Engineering a nanobody against an acyl carrier protein

The target was the acyl carrier protein of Pseudoramibacter alactolyticus: MDVMERLGDLIGENYNLDHVELREDTRLIEDLHLDSLDMVEMVVEIEDAFDIVIPEEKMEAMENIGDVVGVIEALSGK

The binder was a nanobody (VHH), starting from this sequence: QVQLVESGGGLVQAGGSLRLSCAASGRTSSLKSVGWFRQAPGKEREIVGAIRFRIDTIYYADSVRGRVTISRDYAQNTVYLQMNSLKPEDTAVYYCAANTKLGGRSGYSSDEMDYWGQGTQVTVSS

A model of the two together, with the target as the first chain:
């Protein structure tokens, strides 16, 4: 299962997606309506699911799902 | 699946303290958060505070900040609301509610809660 597919499953398990379609250009704040605590919790769930540690600078730079996928792929060693 | 039962309500003098308990049973591993809400007669239900289990982070409404503390007993699947310096305006039915998903616009709206307790009455006399 690729990273995008696994990430989509993870987000669907933790967030209600009835109002939004998950695509790489789906924005975390503007489209998913995640506040700052939601973002922290999402990162924690991702770190657990993919067995990675996301540096704060990368976390702060994530704006859409595609950014998240890219960070996971880079930190999971390809 | 999940049942929530509040306890600890009662009559207390202004300036007094009460500790409310929210005991959860059933498939409690699916819960992401528990919130405390209250509803005074003739008013809408409002949030008092909430705890997010994964990140152990607590939110308090401004109206109660500094006077309440939320805590959790993981072994007993119980969330507590410690209320101090109680005022007559704190008189309400207090509810615990739980959510299996986060998100939406505020994350602390009553519309987003999956499970509700029956409520416990808190009455603060002057």
């Amino acid at each position: 299962m690729d990273v995008m597919e696994r990430l989509g499953d993870l987000i669907g398990e933790n967030y209600n997606l009835d109002h939004v379609e998950l695509r790489e250009d789906t924005r975390l704040i503007e489209d998913l309506h995640l506040d700052s605590l939601d973002m922290v919790e999402m990162v924690v769930e991702i770190e657990d699911a993919f067995d990675i540690v996301i540096p704060e600078e990368k976390m702060e730079a994530m704006e859409n799902i595609g950014d998240v996928v890219g960070v996971i792929e880079a930190l999971s060693g390809k | 699946q999940v049942q929530l039962v509040e306890s600890g309500g009662g009559l207390v003098q202004a300036g007094g303290s009460l500790r409310l308990s929210c005991a959860a049973s059933g498939r409690t591993s699916s819960l992401k958060s528990v919130g405390w809400f209250r509803q005074a007669p003739g008013k809408e239900r409002e949030i008092v505070g909430a705890i997010r289990f994964r990140i152990d982070t607590i939110y308090y409404a401004d109206s109660v900040r500094g006077r309440v503390t939320i805590s959790r007993d993981y072994a007993q699947n119980t969330v507590y609301l410690q209320m101090n310096s109680l005022k007559p305006e704190d008189t309400a039915v207090y509810y615990c509610a739980a959510n299996t998903k986060l998100g939406g616009r505020s994350g602390y709206s009553s519309d987003e809660m999956d499970y509700w307790g029956q409520g416990t009455q808190v009455t603060v006399s002057s």

The site combined an acidic helical face of the target (D38, E41, E45 and D48, interspersed with nonpolar L37, V40 and V44) with the neighbouring stretches around Y15 and H33. Residues are numbered sequentially along each chain, not by an antibody scheme. Every structure and effect reported here was computed rather than measured. Each round changed the current lead, the best design up to that point, and was compared with it.

Round 1. The change was R54->S in CDR2. The arginine had lain against target E41, V44 and E45 and formed salt bridges with E45 and D48. With this change, the binder was predicted to hold the target more loosely, and the starting design remained the lead. No reliable binding pose emerged. Serine is short and neutral, so it probably could not replace the pairing with those carboxylates.

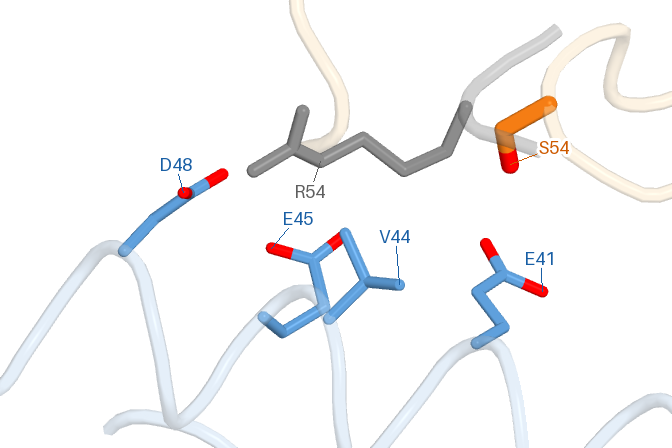
R54->S near target E41, V44, E45 and D48, with the old side chain gray, the new one orange and target residues blue. The close-ups each come from a single predicted structure, whose polar contacts are dashed; a bond that most other predictions lack is treated as absent in the text.

Round 2. L102->Y altered a CDR3 leucine that touched target Y15 and E41 and made a backbone hydrogen bond with N14. For predicted binding, the change was beneficial, and it was carried forward. Tyrosine kept those interactions, leaned on target N14 and E45, and hydrogen-bonded to E45. Binder K101 gained contact with target E13 and N16, while binder R54 lost its packing against E41 and E45. A ring tipped with a hydroxyl apparently suited this partly aromatic, partly acidic surface.

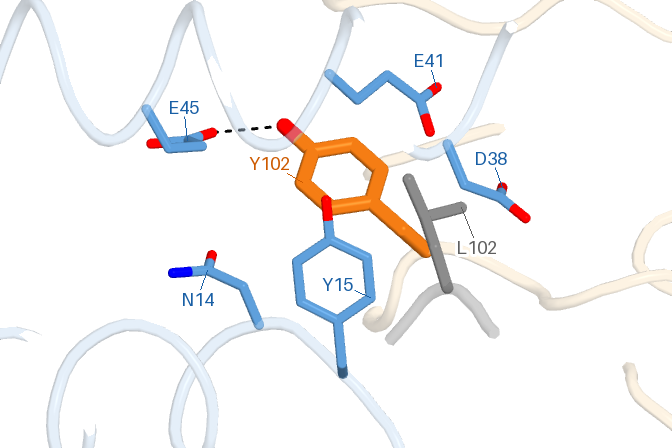
L102->Y with target N14, Y15, D38, E41 and E45.

Round 3. I55->N replaced a CDR2 isoleucine resting on target L37 and E41. The modelled complex was far weaker than that of the current lead, and the change was dropped. The variant could not be placed with confidence. A polar amide was probably a poor cover for L37 and the hydrocarbon stem of E41.

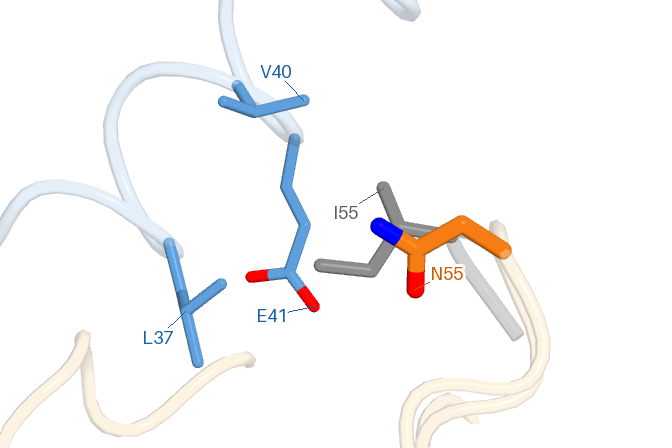
I55->N, laid onto the earlier design's pose, with target L37, V40 and E41.

Round 4. R52->Y + T57->I + Y102->L changed two binder residues touching target L37 and removed the tyrosine bonded to target E45. R52 had also formed salt bridges with target D38 and E41. In silico, the combination lowered affinity sharply, and it was discarded. No dependable pose was found. Losing the charge and reversing round 2 were both plausible causes, but their shares could not be separated.

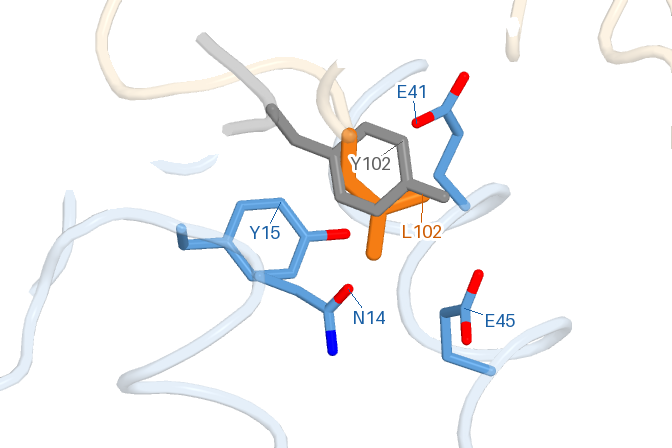
Y102->L with target N14, Y15, E41 and E45.

Round 5. I55->T + Y102->L + M113->P altered the binder's contact with target L37 and E41, its tyrosine beside Y15 and E45, and a CDR3 methionine with no persistent partner. The set was expected to weaken the complex greatly and was not kept. Its pose was uncertain. Two interface side chains shrank, and proline may have constrained the loop, so no single change could be blamed.

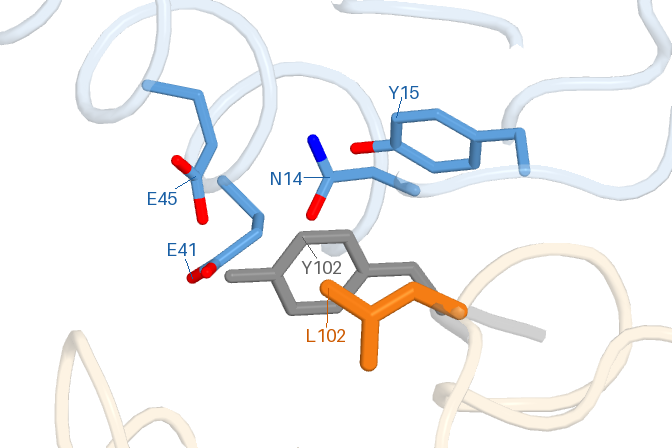
Y102->L beside target N14, Y15, E41 and E45.

Round 6. I55->A + Y102->L + R105->D changed the same two interface positions along with a CDR3 arginine touching target H33. The prediction was a large loss in affinity, leaving the lead unchanged. No credible pose resulted. Reduced packing and a new negative charge near an acidic target could each have contributed.

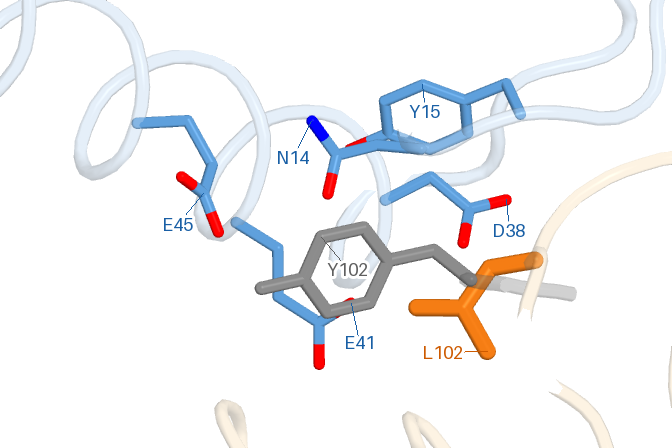
Y102->L among target N14, Y15, D38, E41 and E45.

Round 7. G103->H added a side chain where CDR3 had only grazed target D38. The resulting binder was predicted to grip the target less firmly and was set aside. Its placement was unresolved. The ring may have crowded the interface, or the loop may have needed the flexibility of glycine.

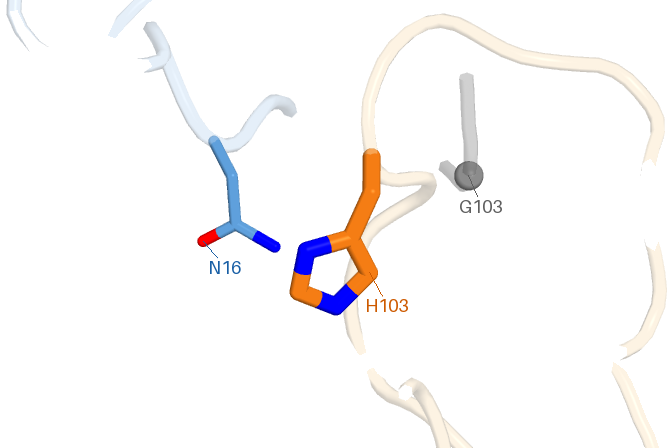
G103->H, laid onto the earlier design's pose, near target N16.

Round 8. In T57->N + K101->R + M113->Y, the threonine had touched target L37 and the methionine had no lasting contact. The lysine had lain along target E13 to N16, hydrogen-bonding to the G12 backbone. The combination proved favorable for computed binding and became the lead. Binder N57 still touched L37, Y113 found no steady partner, and R52 gained packing against target E41. R101 traded the G12 bond and E13 contact for a hydrogen bond to the target's Y15 backbone and a salt bridge with D18. Its guanidinium group offered a plausible explanation, although that change was not isolated.

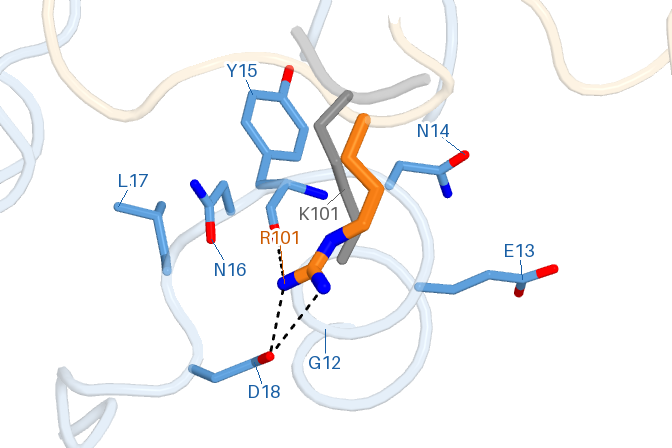
K101->R along the target stretch from G12 to D18.

Round 9. R105->Y replaced an arginine that by then only brushed target H33 and D38. The variant complex was predicted to be about as tight as that of the current lead, which was retained. Tyrosine settled against H33, but this peripheral contact apparently offered little advantage, and the positive charge seemed dispensable.

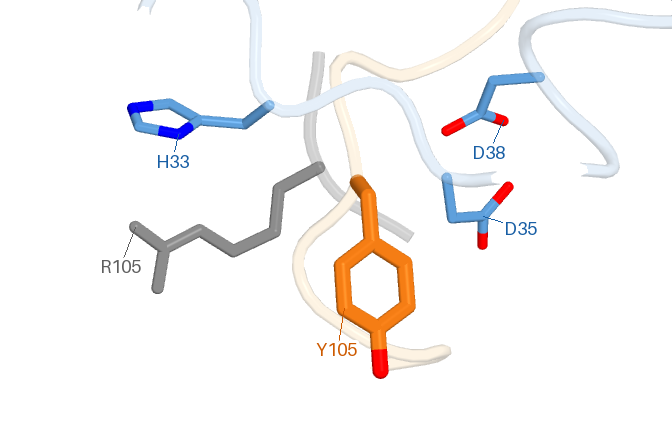
R105->Y with target H33, D35 and D38.

Round 10. G104->F changed a CDR3 glycine that barely reached target L17, L32, H33 and L34. In the model, it raised affinity, and it was adopted. The ring nestled among target Y15, N16, L17, V20, L32 and L34. Burying this largely hydrophobic patch probably outweighed the accompanying losses: the salt bridge from binder R101 to target D18, and the packing of binder R52 against target E41.

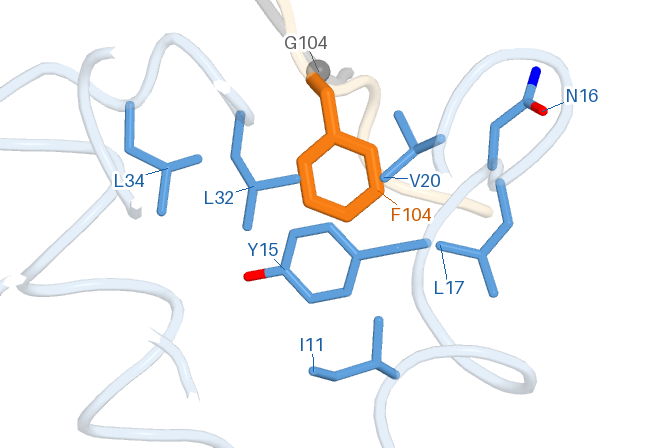
G104->F amid target I11, Y15, N16, L17, V20, L32 and L34.

Round 11. I55->R replaced the isoleucine, which now covered target L37, V40 and E41. The change was expected to destabilize the complex severely and was rejected. No trustworthy pose was obtained. Despite the acidic surroundings, this spot seemed to call for a nonpolar side chain, consistent with round 3.

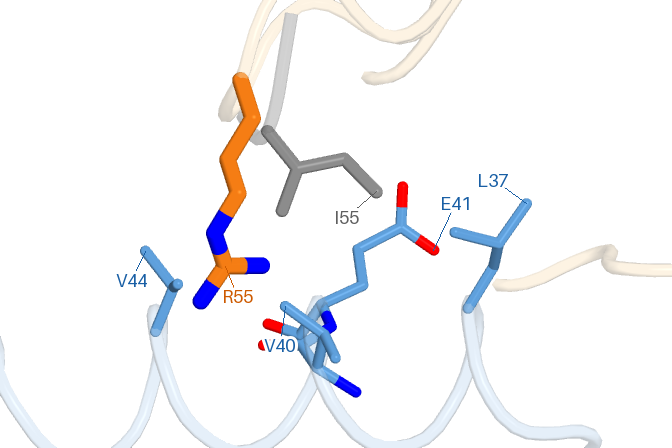
I55->R, laid onto the earlier design's pose, with target L37, V40, E41 and V44.

Round 12. R52->N changed the CDR2 arginine that rested on target L37 and paired with D38 and E41. The computed result was a steep drop in affinity, so the lead stood. The binder had no well-defined pose. Asparagine can donate hydrogen bonds, but it presumably lacked the reach and charge to engage both carboxylates.

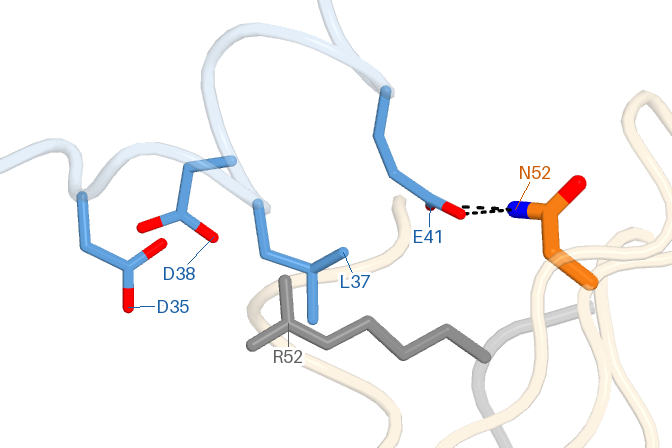
R52->N with target D35, L37, D38 and E41.

Round 13. K32->R altered a CDR1 lysine that touched and hydrogen-bonded to target N14 and formed a salt bridge with E45. With arginine in place, the binder was predicted to bind much more loosely, and lysine was kept. No convincing pose appeared. Because the charge was conserved, the broader guanidinium group may simply have fitted badly between N14 and E45.

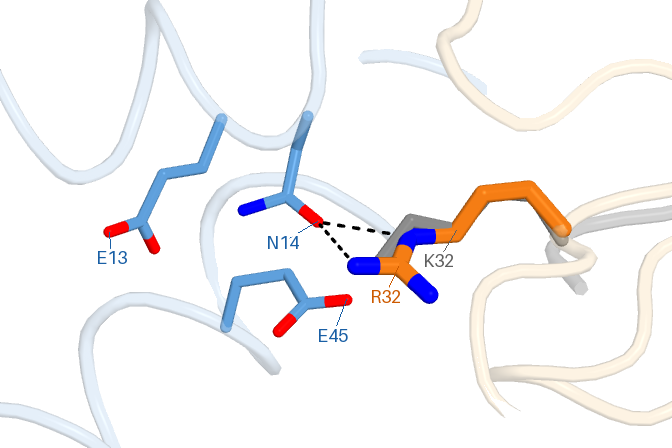
K32->R with target E13, N14 and E45.

Round 14. R54->H + I55->V + Y102->H changed the binder's partner for target V44, E45 and D48, its cover for L37, V40 and E41, and its tyrosine spanning Y15 and E45. The set was strongly detrimental to predicted binding and was abandoned. The pose could not be established. Each replacement was shorter than the original, and histidine is mostly neutral, so several interactions may have weakened together.

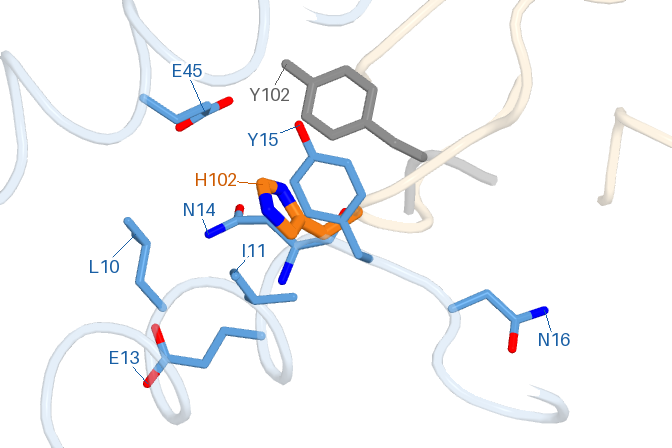
Y102->H, laid onto the earlier design's pose, with target residues including N14, Y15, N16 and E45.

Round 15. S110->E + E112->G changed two CDR3 residues that had no stable contact with the target. The modelled complex was tighter than that of the current lead, and both changes were carried forward. Neither new residue engaged the target, although binder R52 regained its packing against target E41. The contacts did not clearly explain the gain; an effect on loop shape was one possibility.

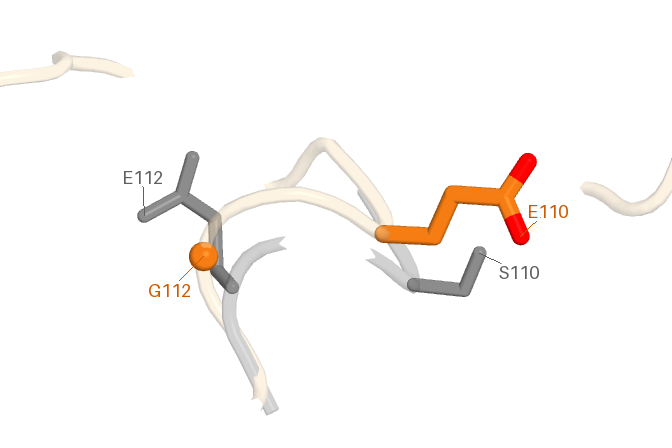
S110->E + E112->G, with no target residue close enough to be drawn.

Round 16. R101->K + F104->G + S109->N changed the arginine bonded to the target's G12 and Y15 backbone, the phenylalanine in the patch around target L17, and a serine without a steady partner. By computation, the set lowered affinity, and it was not adopted. Binder K101 kept the G12 bond but not the Y15 bond, G104 only skimmed target N16, and N109 made no lasting contact. Binder R52 gained a salt bridge with target D35. Given round 10, vacating the hydrophobic patch probably accounted for part of the loss.

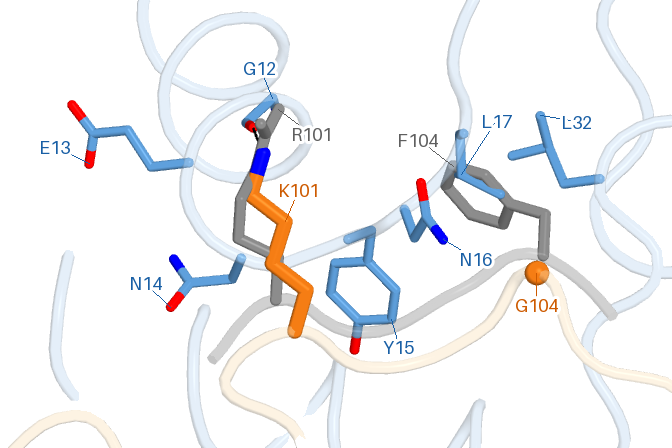
R101->K + F104->G with target G12 to L17 and L32.

Round 17. R54->N + R101->H + Y102->T replaced the binder's partner for target E45 and D48, together with both residues hydrogen-bonded to the target backbone between G12 and N16. These changes were expected to weaken the complex drastically, and none was kept. No reliable pose remained. Removing two arginines and the tyrosine ring probably undermined both the helix and loop contacts, in unknown proportions.

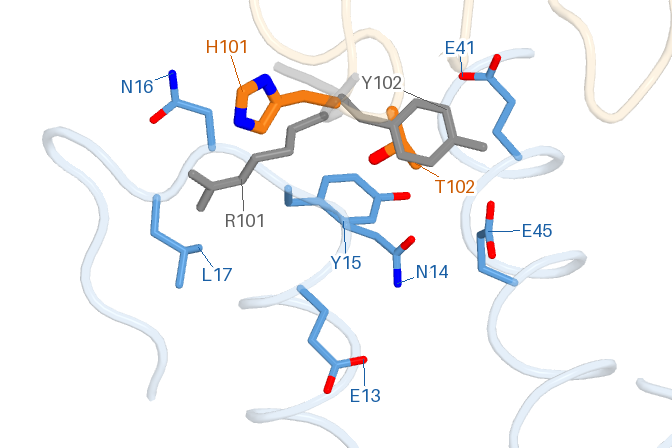
R101->H + Y102->T, laid onto the earlier design's pose, with target E13 to L17, E41 and E45.

Round 18. R54->F exchanged the arginine that lay against target E45 and formed salt bridges with E45 and D48. The forecast was a large loss in affinity, and the lead was unchanged. The variant's position was uncertain. Since bulky phenylalanine and small serine both fell short, the missing charge was the likeliest common cause.

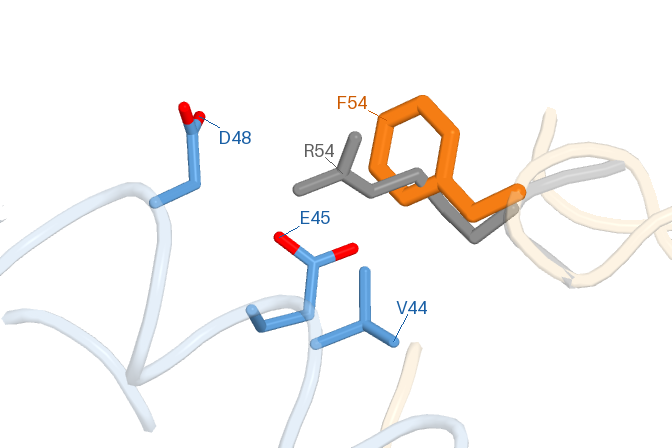
R54->F, laid onto the earlier design's pose, with target V44, E45 and D48.

Round 19. R52->L replaced the arginine that touched target L37 and E41 and paired with D38 and E41. Once leucine was substituted, the binder was predicted to hold the target far more weakly, so arginine stayed. No secure pose was found. Leucine might have suited L37 but, like asparagine and tyrosine, could not form the salt bridges.

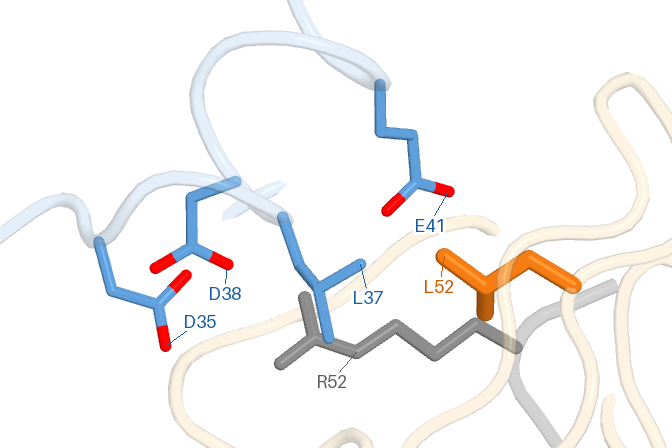
R52->L with target D35, L37, D38 and E41.

The best design came from round 15 and carried T57->N + K101->R + L102->Y + G104->F + S110->E + E112->G + M113->Y. It was predicted to bind far better than the starting design, with a confidently modelled interface.

Its sequence was: QVQLVESGGGLVQAGGSLRLSCAASGRTSSLKSVGWFRQAPGKEREIVGAIRFRIDNIYYADSVRGRVTISRDYAQNTVYLQMNSLKPEDTAVYYCAANTRYGFRSGYSEDGYDYWGQGTQVTVSS

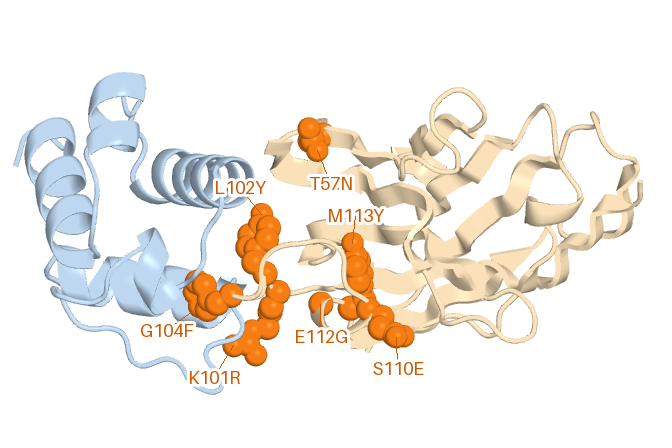
The whole final complex, with the target pale blue, the binder pale orange and side chains differing from the start as orange spheres.

The predictions favored precisely placed positive charges against the target's acidic helix: binder R52 for D38 and E41, R54 for E45 and D48, and lysine specifically at position 32 for N14 and E45. They also favored nonpolar I55 over target L37 and V40. In CDR3, they favored Y102, which linked target Y15 to E45, and F104, which covered the hydrophobic patch around target L17, V20, L32 and L34. Binder R101 bonded to the target's loop backbone, although its advantage over lysine was never tested alone. The changes to avoid, by these predictions, were neutral residues at binder positions 52 and 54, arginine at 32, polar or charged residues at 55, histidine in place of G103, and smaller side chains at 102 and 104.